# Side-chain swaps in a nanobody designed against Cas2

The target is the CRISPR-associated endoribonuclease Cas2 from Cytophagales.

Target sequence: MTYLILYDISEDRIRTHISKHLEERGCRRVQKSVFMAKMSIEKYHEIRDYLQQIQDEYENDDTILFIPISQQVLRETYMIGNNIPFLDAVDDKKVLIF

Starting nanobody, numbered sequentially along the chain: QVQLQESGGGLVQAGGSLRLSCAASGRTSDAGLMGWFRQAPGKEREFVAAVTRVLGDTYYADSVKGRFTISRDNAKNTVFLQMNSLKPEDTAVYYCAGARGIRGYNEVSGMRYWGKGTQVTVSS

Modelled complex:
């Protein structure tokens, strides 16, 4: 299953640690605080539980979203500009042409 | 549920050093924050030091800052308190404590799990 992972974390140290953790787990940064990953259910639970532990330990009310996205929705995405990481994250295929 | 077991207390001369250990067992993920409190005779239990599991952030009472160092070995579920330059006023029962998170990290009411305590006595 492919996920968008979005976060709005105000504290720099926590935000940096989250982004490093996501990168170490093979998630691709597609924008400043937006990652994409195709994940097994086990990997999804591991990442989700780890980030939940950080939020619990620091009692942080800032949000993290995991949005499941179908391949259909990804292929229908309209891009203004050029975002190579996004294209690579969708990458079982070709860039959609319209 | 988390169980905490302290060790390393004892008698030491002023200016000396001791190292306390606290081993955690059970559901150790529920002890995201672990640390130490102390209670001298006739005084209230007071915060000494704490450390977080994931990021390893440390917190110290002003009275021990620069003399005490807290550390954590997550593989062994153990927290250590290195106490240097000990003074007679450091004499107390030292309690290992744990909480899920950092809210109230310096307050007794913020802790969910407690050890039985270990006596530290600093003689002049």
């Amino acid at each position: 299953m492919t996920y968008l992972i979005l976060y709005d974390i105000s504290e720099d140290r926590i935000r940096t640690h989250i982004s490093k953790h996501l990168e170490e787990r093979g998630c691709r940064r597609v924008q400043k605080s937006v990652f994409m990953a195709k994940m097994s259910i086990e990997k999804y639970h591991e990442i989700r539980d780890y980030l939940q532990q950080i939020q619990d330990e620091y009692e942080n009310d800032d949000t993290i979203l995991f949005i499941p996205i179908s391949q259909q929705v990804l292929r229908e995405t309209y891009m203004i500009g050029n975002n190579i990481p996004f294209l690579d994250a969708v990458d079982d295929k070709k860039v959609l042409i319209f | 549920q988390v169980q905490l077991q302290e060790s390393g207390g004892g008698l030491v001369q002023a200016g000396g050093s001791l190292r306390l250990s606290c081993a955690a067992s059970g559901r150790t993920s529920d002890a995201g924050l672990m640390g130490w409190f102390r209670q001298a005779p006739g005084k209230e239990r007071e915060f000494v030091a704490a450390v977080t599991r994931v990021l390893g952030d440390t917190y110290y009472a002003d009275s021990v800052k620069g003399r005490f160092t807290i550390s954590r070995d997550n593989a062994k579920n153990t927290v250590f308190l290195q106490m240097n330059s000990l003074k007679p006023e450091d004499t107390a029962v030292y309690y290992c404590a744990g909480a899920r998170g950092i809210r109230g990290y310096n307050e007794v009411s913020g802790m969910r799990y407690w050890g039985k305590g270990t006596q530290v006595t600093v003689s002049s």

All structures and binding outcomes here are computed predictions, and none comes from an experiment.

1. The mutant with Arg53Leu and Leu55Trp in CDR2 is expected to reduce affinity. In the starting design, Arg53 only grazes target Gln53 and Glu57, while Leu55 rests against target His17 and Tyr58. The mutant cannot be placed reliably. Tryptophan may be too bulky here, although the two swaps are not separated.

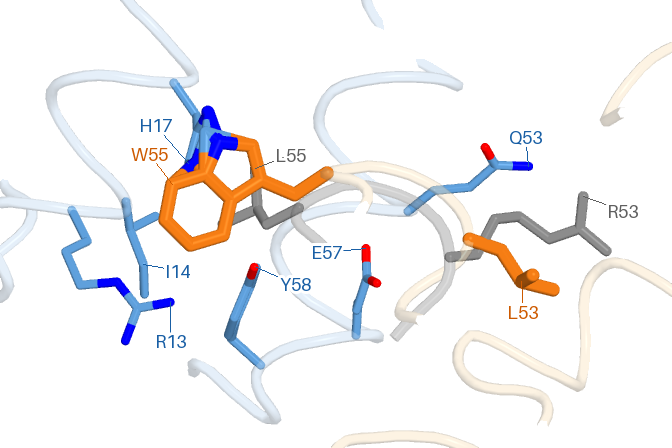
Leu55Trp and Arg53Leu near target His17, Gln53, Glu57 and Tyr58, with old side chains gray, new ones orange and target residues blue. Throughout, dashed lines are the polar contacts of just the one model drawn; the text goes by what most predictions agree on, which may be fewer bonds.

2. With Ser29Leu in CDR1, predicted binding is essentially unchanged, and the starting design remains the running best. Ser29 only brushes target Gln53, which suggests a peripheral position. The mutant's placement is uncertain, so no contact can be assigned to the leucine.

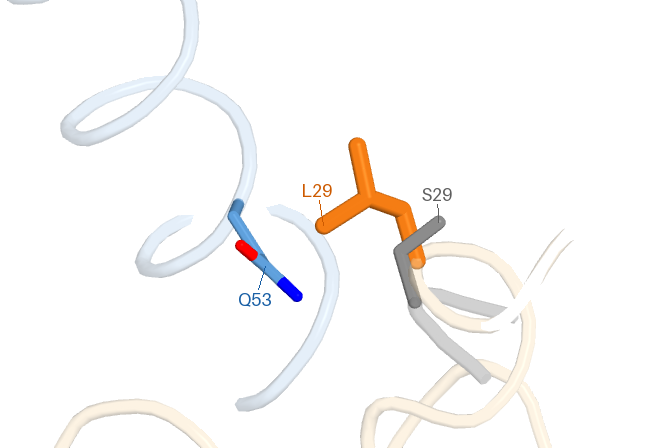
Ser29Leu beside target Gln53.

3. Combining Thr28Ala in CDR1, Arg53Trp in CDR2 and Gly110Ser in CDR3 reduces predicted binding. Neither Thr28 nor Gly110 has a steady contact with the target, and Arg53 lies at the margin. These contacts do not explain the loss, and the mutant has no dependable binding mode.

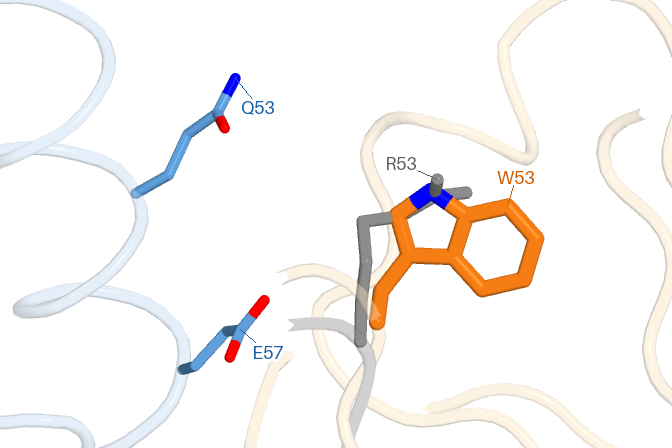
Arg53Trp beside target Gln53 and Glu57.

4. Gly32Gln in CDR1, with Asp57Phe and Tyr59Gly in CDR2, is expected to reduce affinity. Gly32 and Tyr59 hardly reach the target, but binder Asp57 forms a salt bridge with target Arg13 and a hydrogen bond with target Tyr58. Phenylalanine can make neither bond, a plausible reason why this mutant finds no settled position.

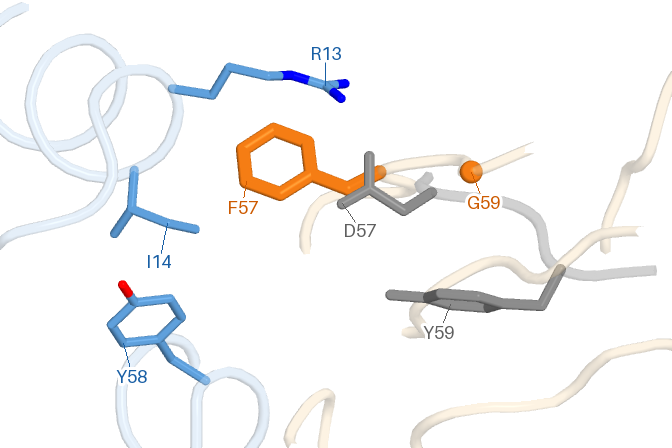
Asp57Phe and Tyr59Gly near target Arg13, Ile14 and Tyr58.

5. Gly32Arg, Tyr59Trp and the CDR3 swap Ile102Thr together improve predicted binding, and this mutant becomes the running best. Arg32 lies against target Asp56 and Glu57, whose negative charges should suit it. The broad ring of Trp59 packs against target Arg13 and Tyr58, where tyrosine made little contact. Thr102 preserves the isoleucine's backbone bonds to target Glu57 and Glu59 and its packing on Tyr58. Nearby, Leu55 gains contacts with target Ile54 and Glu57, while binder Thr52 loses target Tyr58 and Val54 loses target Ile54. No single swap can take the credit.

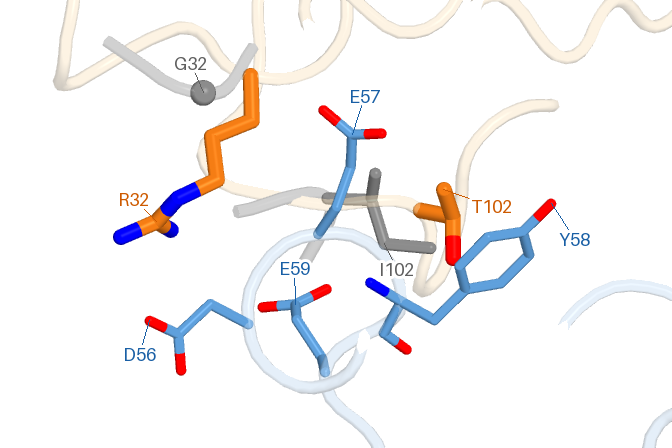
Ile102Thr and Gly32Arg along target Asp56, Glu57, Tyr58 and Glu59.

6. Predicted binding is greatly reduced by Arg32Tyr, Asp57Tyr and the CDR3 swap Gly101Arg. In the running best, Arg32 faces two acidic target residues, Asp57 hydrogen-bonds to target His17 and Tyr58, and Gly101 is scarcely involved. The mutant has no reliable placement, perhaps because bulky rings replace two charged interface residues.

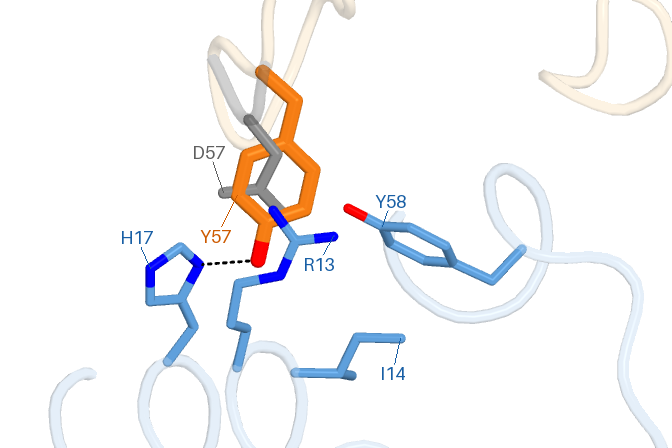
Asp57Tyr near target Arg13, Ile14, His17 and Tyr58.

7. Leu55Asn alone is expected to reduce affinity sharply. Leu55 touches target His17, Tyr50, Ile54, Glu57 and Tyr58, a largely aromatic and aliphatic patch. An amide of similar size may be costly to bury there without suitable partners, but the mutant's position is too uncertain to confirm this.

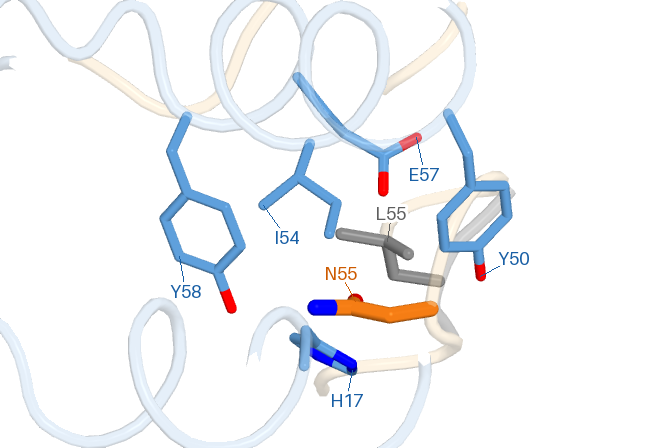
Leu55Asn, laid onto the earlier design's pose, among target His17, Tyr50, Ile54, Glu57 and Tyr58.

8. For Arg53Trp with Trp59Tyr, predicted binding is reduced. Trp53 gains a backbone hydrogen bond to target Glu57. Tyr59 hydrogen-bonds to target Arg13 and packs against it, but loses the tryptophan's contact with target Tyr58. The larger ring's reach across both residues may matter more than the added bonds.

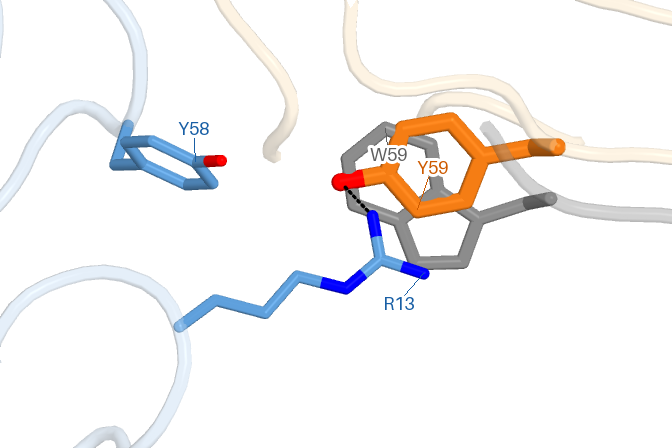
Trp59Tyr beside target Arg13 and Tyr58.

9. A large reduction in affinity is expected from Arg32Trp, Val54Leu and Thr102Ser, one swap in each CDR. All three original residues contact target Glu57, with Val54 and Thr102 bonding to it through their backbones. The mutant cannot be positioned with confidence. Losing the positive charge at binder position 32 may contribute, as may disturbing several contacts around one target residue.

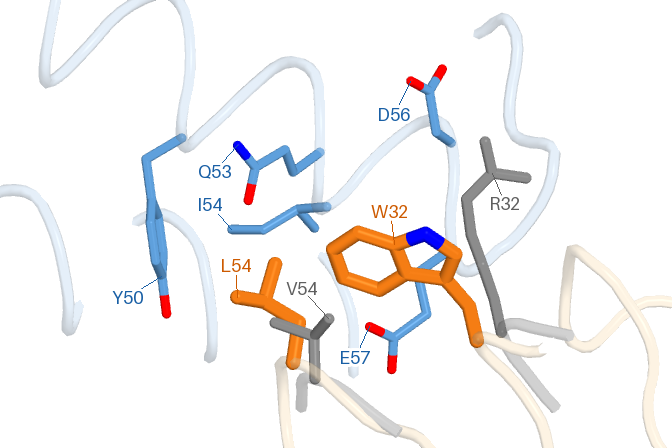
Val54Leu and Arg32Trp near target Tyr50, Gln53, Ile54, Asp56 and Glu57.

10. Thr52Ile in CDR2, with Arg100Lys and Arg103Pro in CDR3, strongly reduces predicted binding. Thr52 hydrogen-bonds to target Glu57, Arg103 makes hydrogen bonds with target Glu59, and Arg100 is marginal. Isoleucine lacks the hydroxyl, and proline lacks both the charge and a backbone NH. Either loss could explain the absence of a credible binding mode.

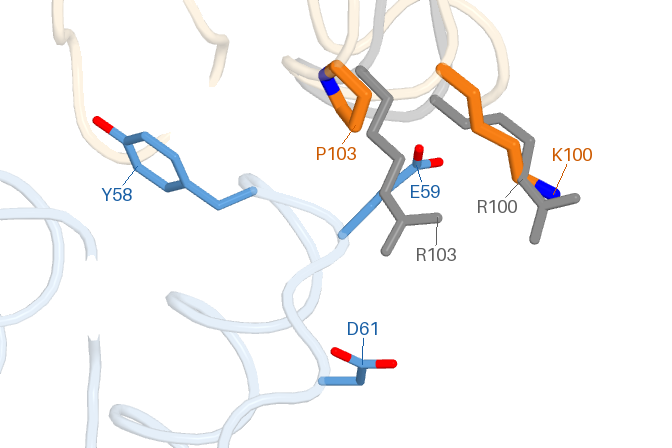
Arg103Pro and Arg100Lys near target Tyr58, Glu59 and Asp61.

11. Leu55Phe is expected to reduce affinity. Phenylalanine retains the leucine's contacts and adds target Gln53, while binder Thr52 regains its packing on target Tyr58. The contacts therefore do not explain the outcome, though the ring may crowd the site.

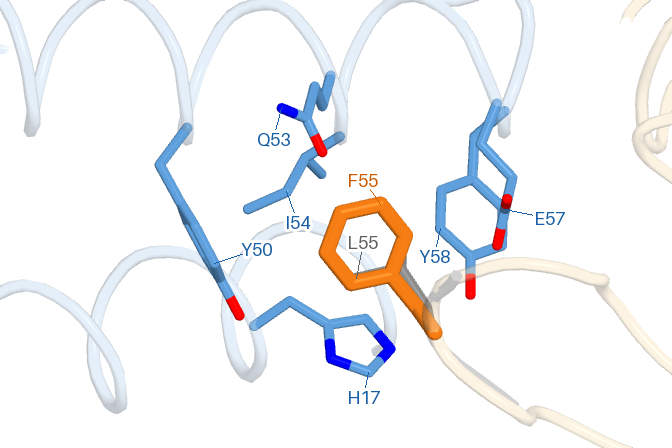
Leu55Phe among target His17, Tyr50, Gln53, Ile54, Glu57 and Tyr58.

12. With Thr102Arg and Arg103Lys, predicted binding is reduced. Arg102 keeps the backbone bonds and forms a salt bridge with target Glu11, but also brings its positive charge close to target Arg13. Lys103 loses the arginine's hydrogen bond to the backbone of target Glu59. In CDR2, Asp57 separates from target His17, and Leu55 stops packing on target Glu57. Repulsion and these losses may outweigh the new salt bridge.

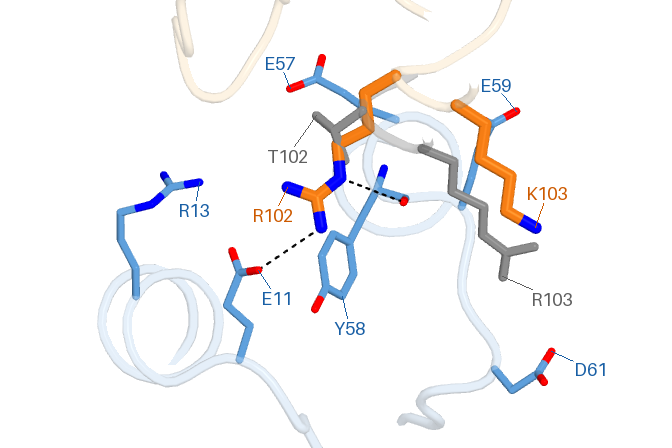
Thr102Arg and Arg103Lys near target Glu11, Arg13, Tyr58 and Glu59.

13. The CDR2 swaps Leu55Arg, Asp57Ser and Thr58Ser are expected to reduce affinity greatly, and the mutant has no well-defined placement. Binder Thr58 bonds to target Arg13 through its backbone, which serine could also do. Likelier causes are the long, charged side chain in the leucine's patch and the loss of the carboxylate that bonds to target His17 and Tyr58.

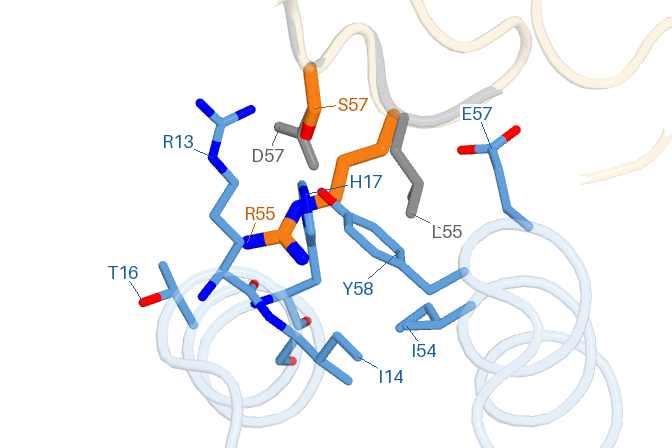
Leu55Arg and Asp57Ser, laid onto the earlier design's pose, near target Arg13, His17, Ile54, Glu57 and Tyr58.

14. Arg53Trp with Leu55Ser greatly improves predicted binding, giving a new running best. Trp53 makes a backbone hydrogen bond to target Glu57. Ser55 gives up most of the leucine's packing, but keeps target His17 and the backbone bond to Glu57, and adds another hydrogen bond to that glutamate as binder Thr52 loses its own. A small hydroxyl may fit where asparagine and larger side chains do not. Arg53Trp also appears in mutants 3 and 8, so it does not guarantee a gain, and the serine is not tested alone.

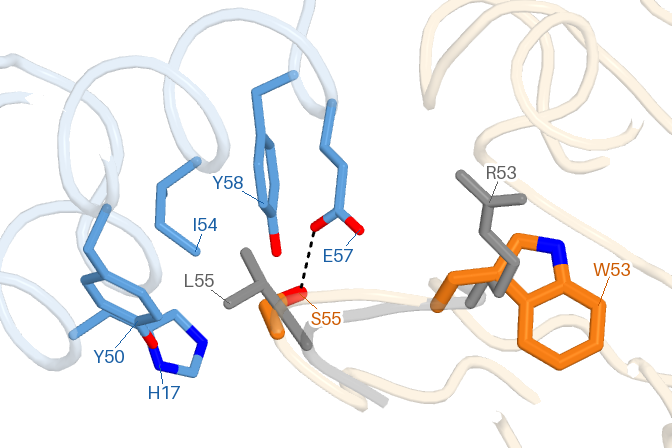
Leu55Ser and Arg53Trp near target His17, Tyr50, Ile54, Glu57 and Tyr58.

15. Val54Phe is expected to enhance affinity, and it joins the running best. Phenylalanine keeps the valine's packing on target Tyr50, Gln53 and Glu57 and its backbone bond to Glu57, and also reaches target Ile54. Binder Asp57 loses its packing on target Arg13. The ring probably covers this helical surface more fully, perhaps using room freed by Leu55Ser.

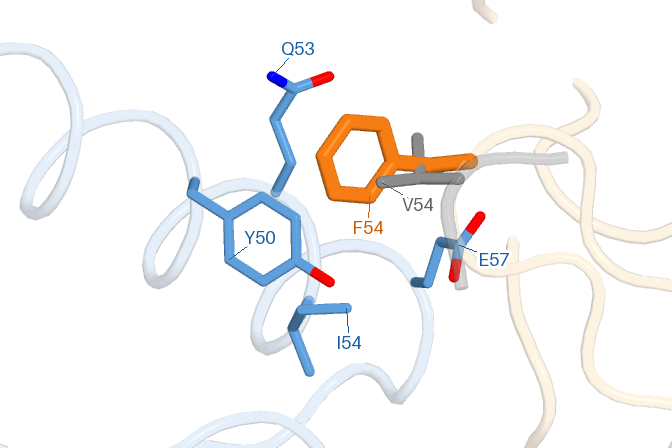
Val54Phe against target Tyr50, Gln53, Ile54 and Glu57.

16. Asp57Gln causes a large reduction in predicted binding and leaves the nanobody's position unresolved. The aspartate hydrogen-bonds to target His17 and Tyr58, whereas glutamine is longer and neutral. This single swap suggests that a short carboxylate is needed, consistent with the mutants carrying phenylalanine, tyrosine or serine here.

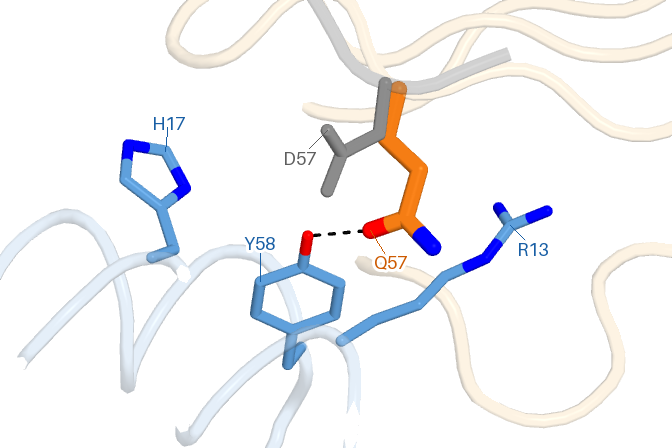
Asp57Gln near target Arg13, His17 and Tyr58.

17. Predicted binding is greatly reduced by Thr52Asp with Phe54Leu. Thr52 packs against target Glu57, so aspartate would probably bring like charges together. Leucine also removes the ring that lies across target Tyr50 and Ile54. With no trustworthy model of the complex, the two effects cannot be distinguished.

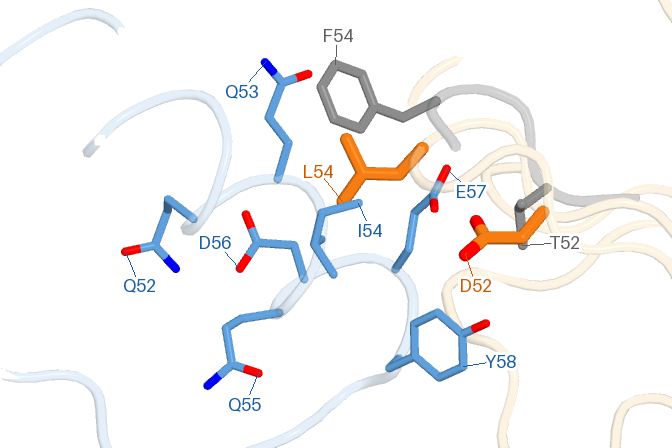
Phe54Leu and Thr52Asp, laid onto the earlier design's pose, near target Gln53, Ile54, Asp56, Glu57 and Tyr58.

The best design overall is mutant 15, which carries Gly32Arg, Arg53Trp, Val54Phe, Leu55Ser, Tyr59Trp and Ile102Thr. Its interface is modelled with confidence, and its predicted binding is greatly improved over the start.

Final sequence: QVQLQESGGGLVQAGGSLRLSCAASGRTSDARLMGWFRQAPGKEREFVAAVTWFSGDTWYADSVKGRFTISRDNAKNTVFLQMNSLKPEDTAVYYCAGARGTRGYNEVSGMRYWGKGTQVTVSS

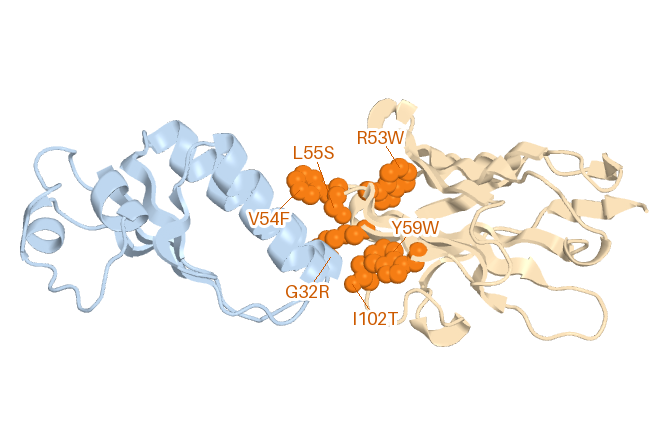
The final complex, with the target pale blue, the binder pale orange and the side chains that differ from the start as orange spheres.

The predictions favor a binder organized around target Glu57, which takes backbone hydrogen bonds from binder positions 53, 54, 55 and 102. In CDR2, they favor phenylalanine at 54 against target Tyr50 and Ile54, and serine at 55 paired with tryptophan at 53. They also favor aspartate at 57 for target His17 and Tyr58, and tryptophan at 59 across target Arg13 and Tyr58. On the acidic stretch, the preferred arrangement has Arg32 beside target Asp56 and Glu57, with a compact Thr102 and Arg103 holding target Glu59. Only Phe54 and Asp57 are supported by single swaps, and the other preferences rest on combinations.

The predictions disfavor replacing binder Asp57 or putting asparagine or a bulky residue at 55. More tentatively, they argue against an acid at 52, a long positive side chain at 102 and proline at 103. Extra contacts alone do not ensure better predicted binding on this surface.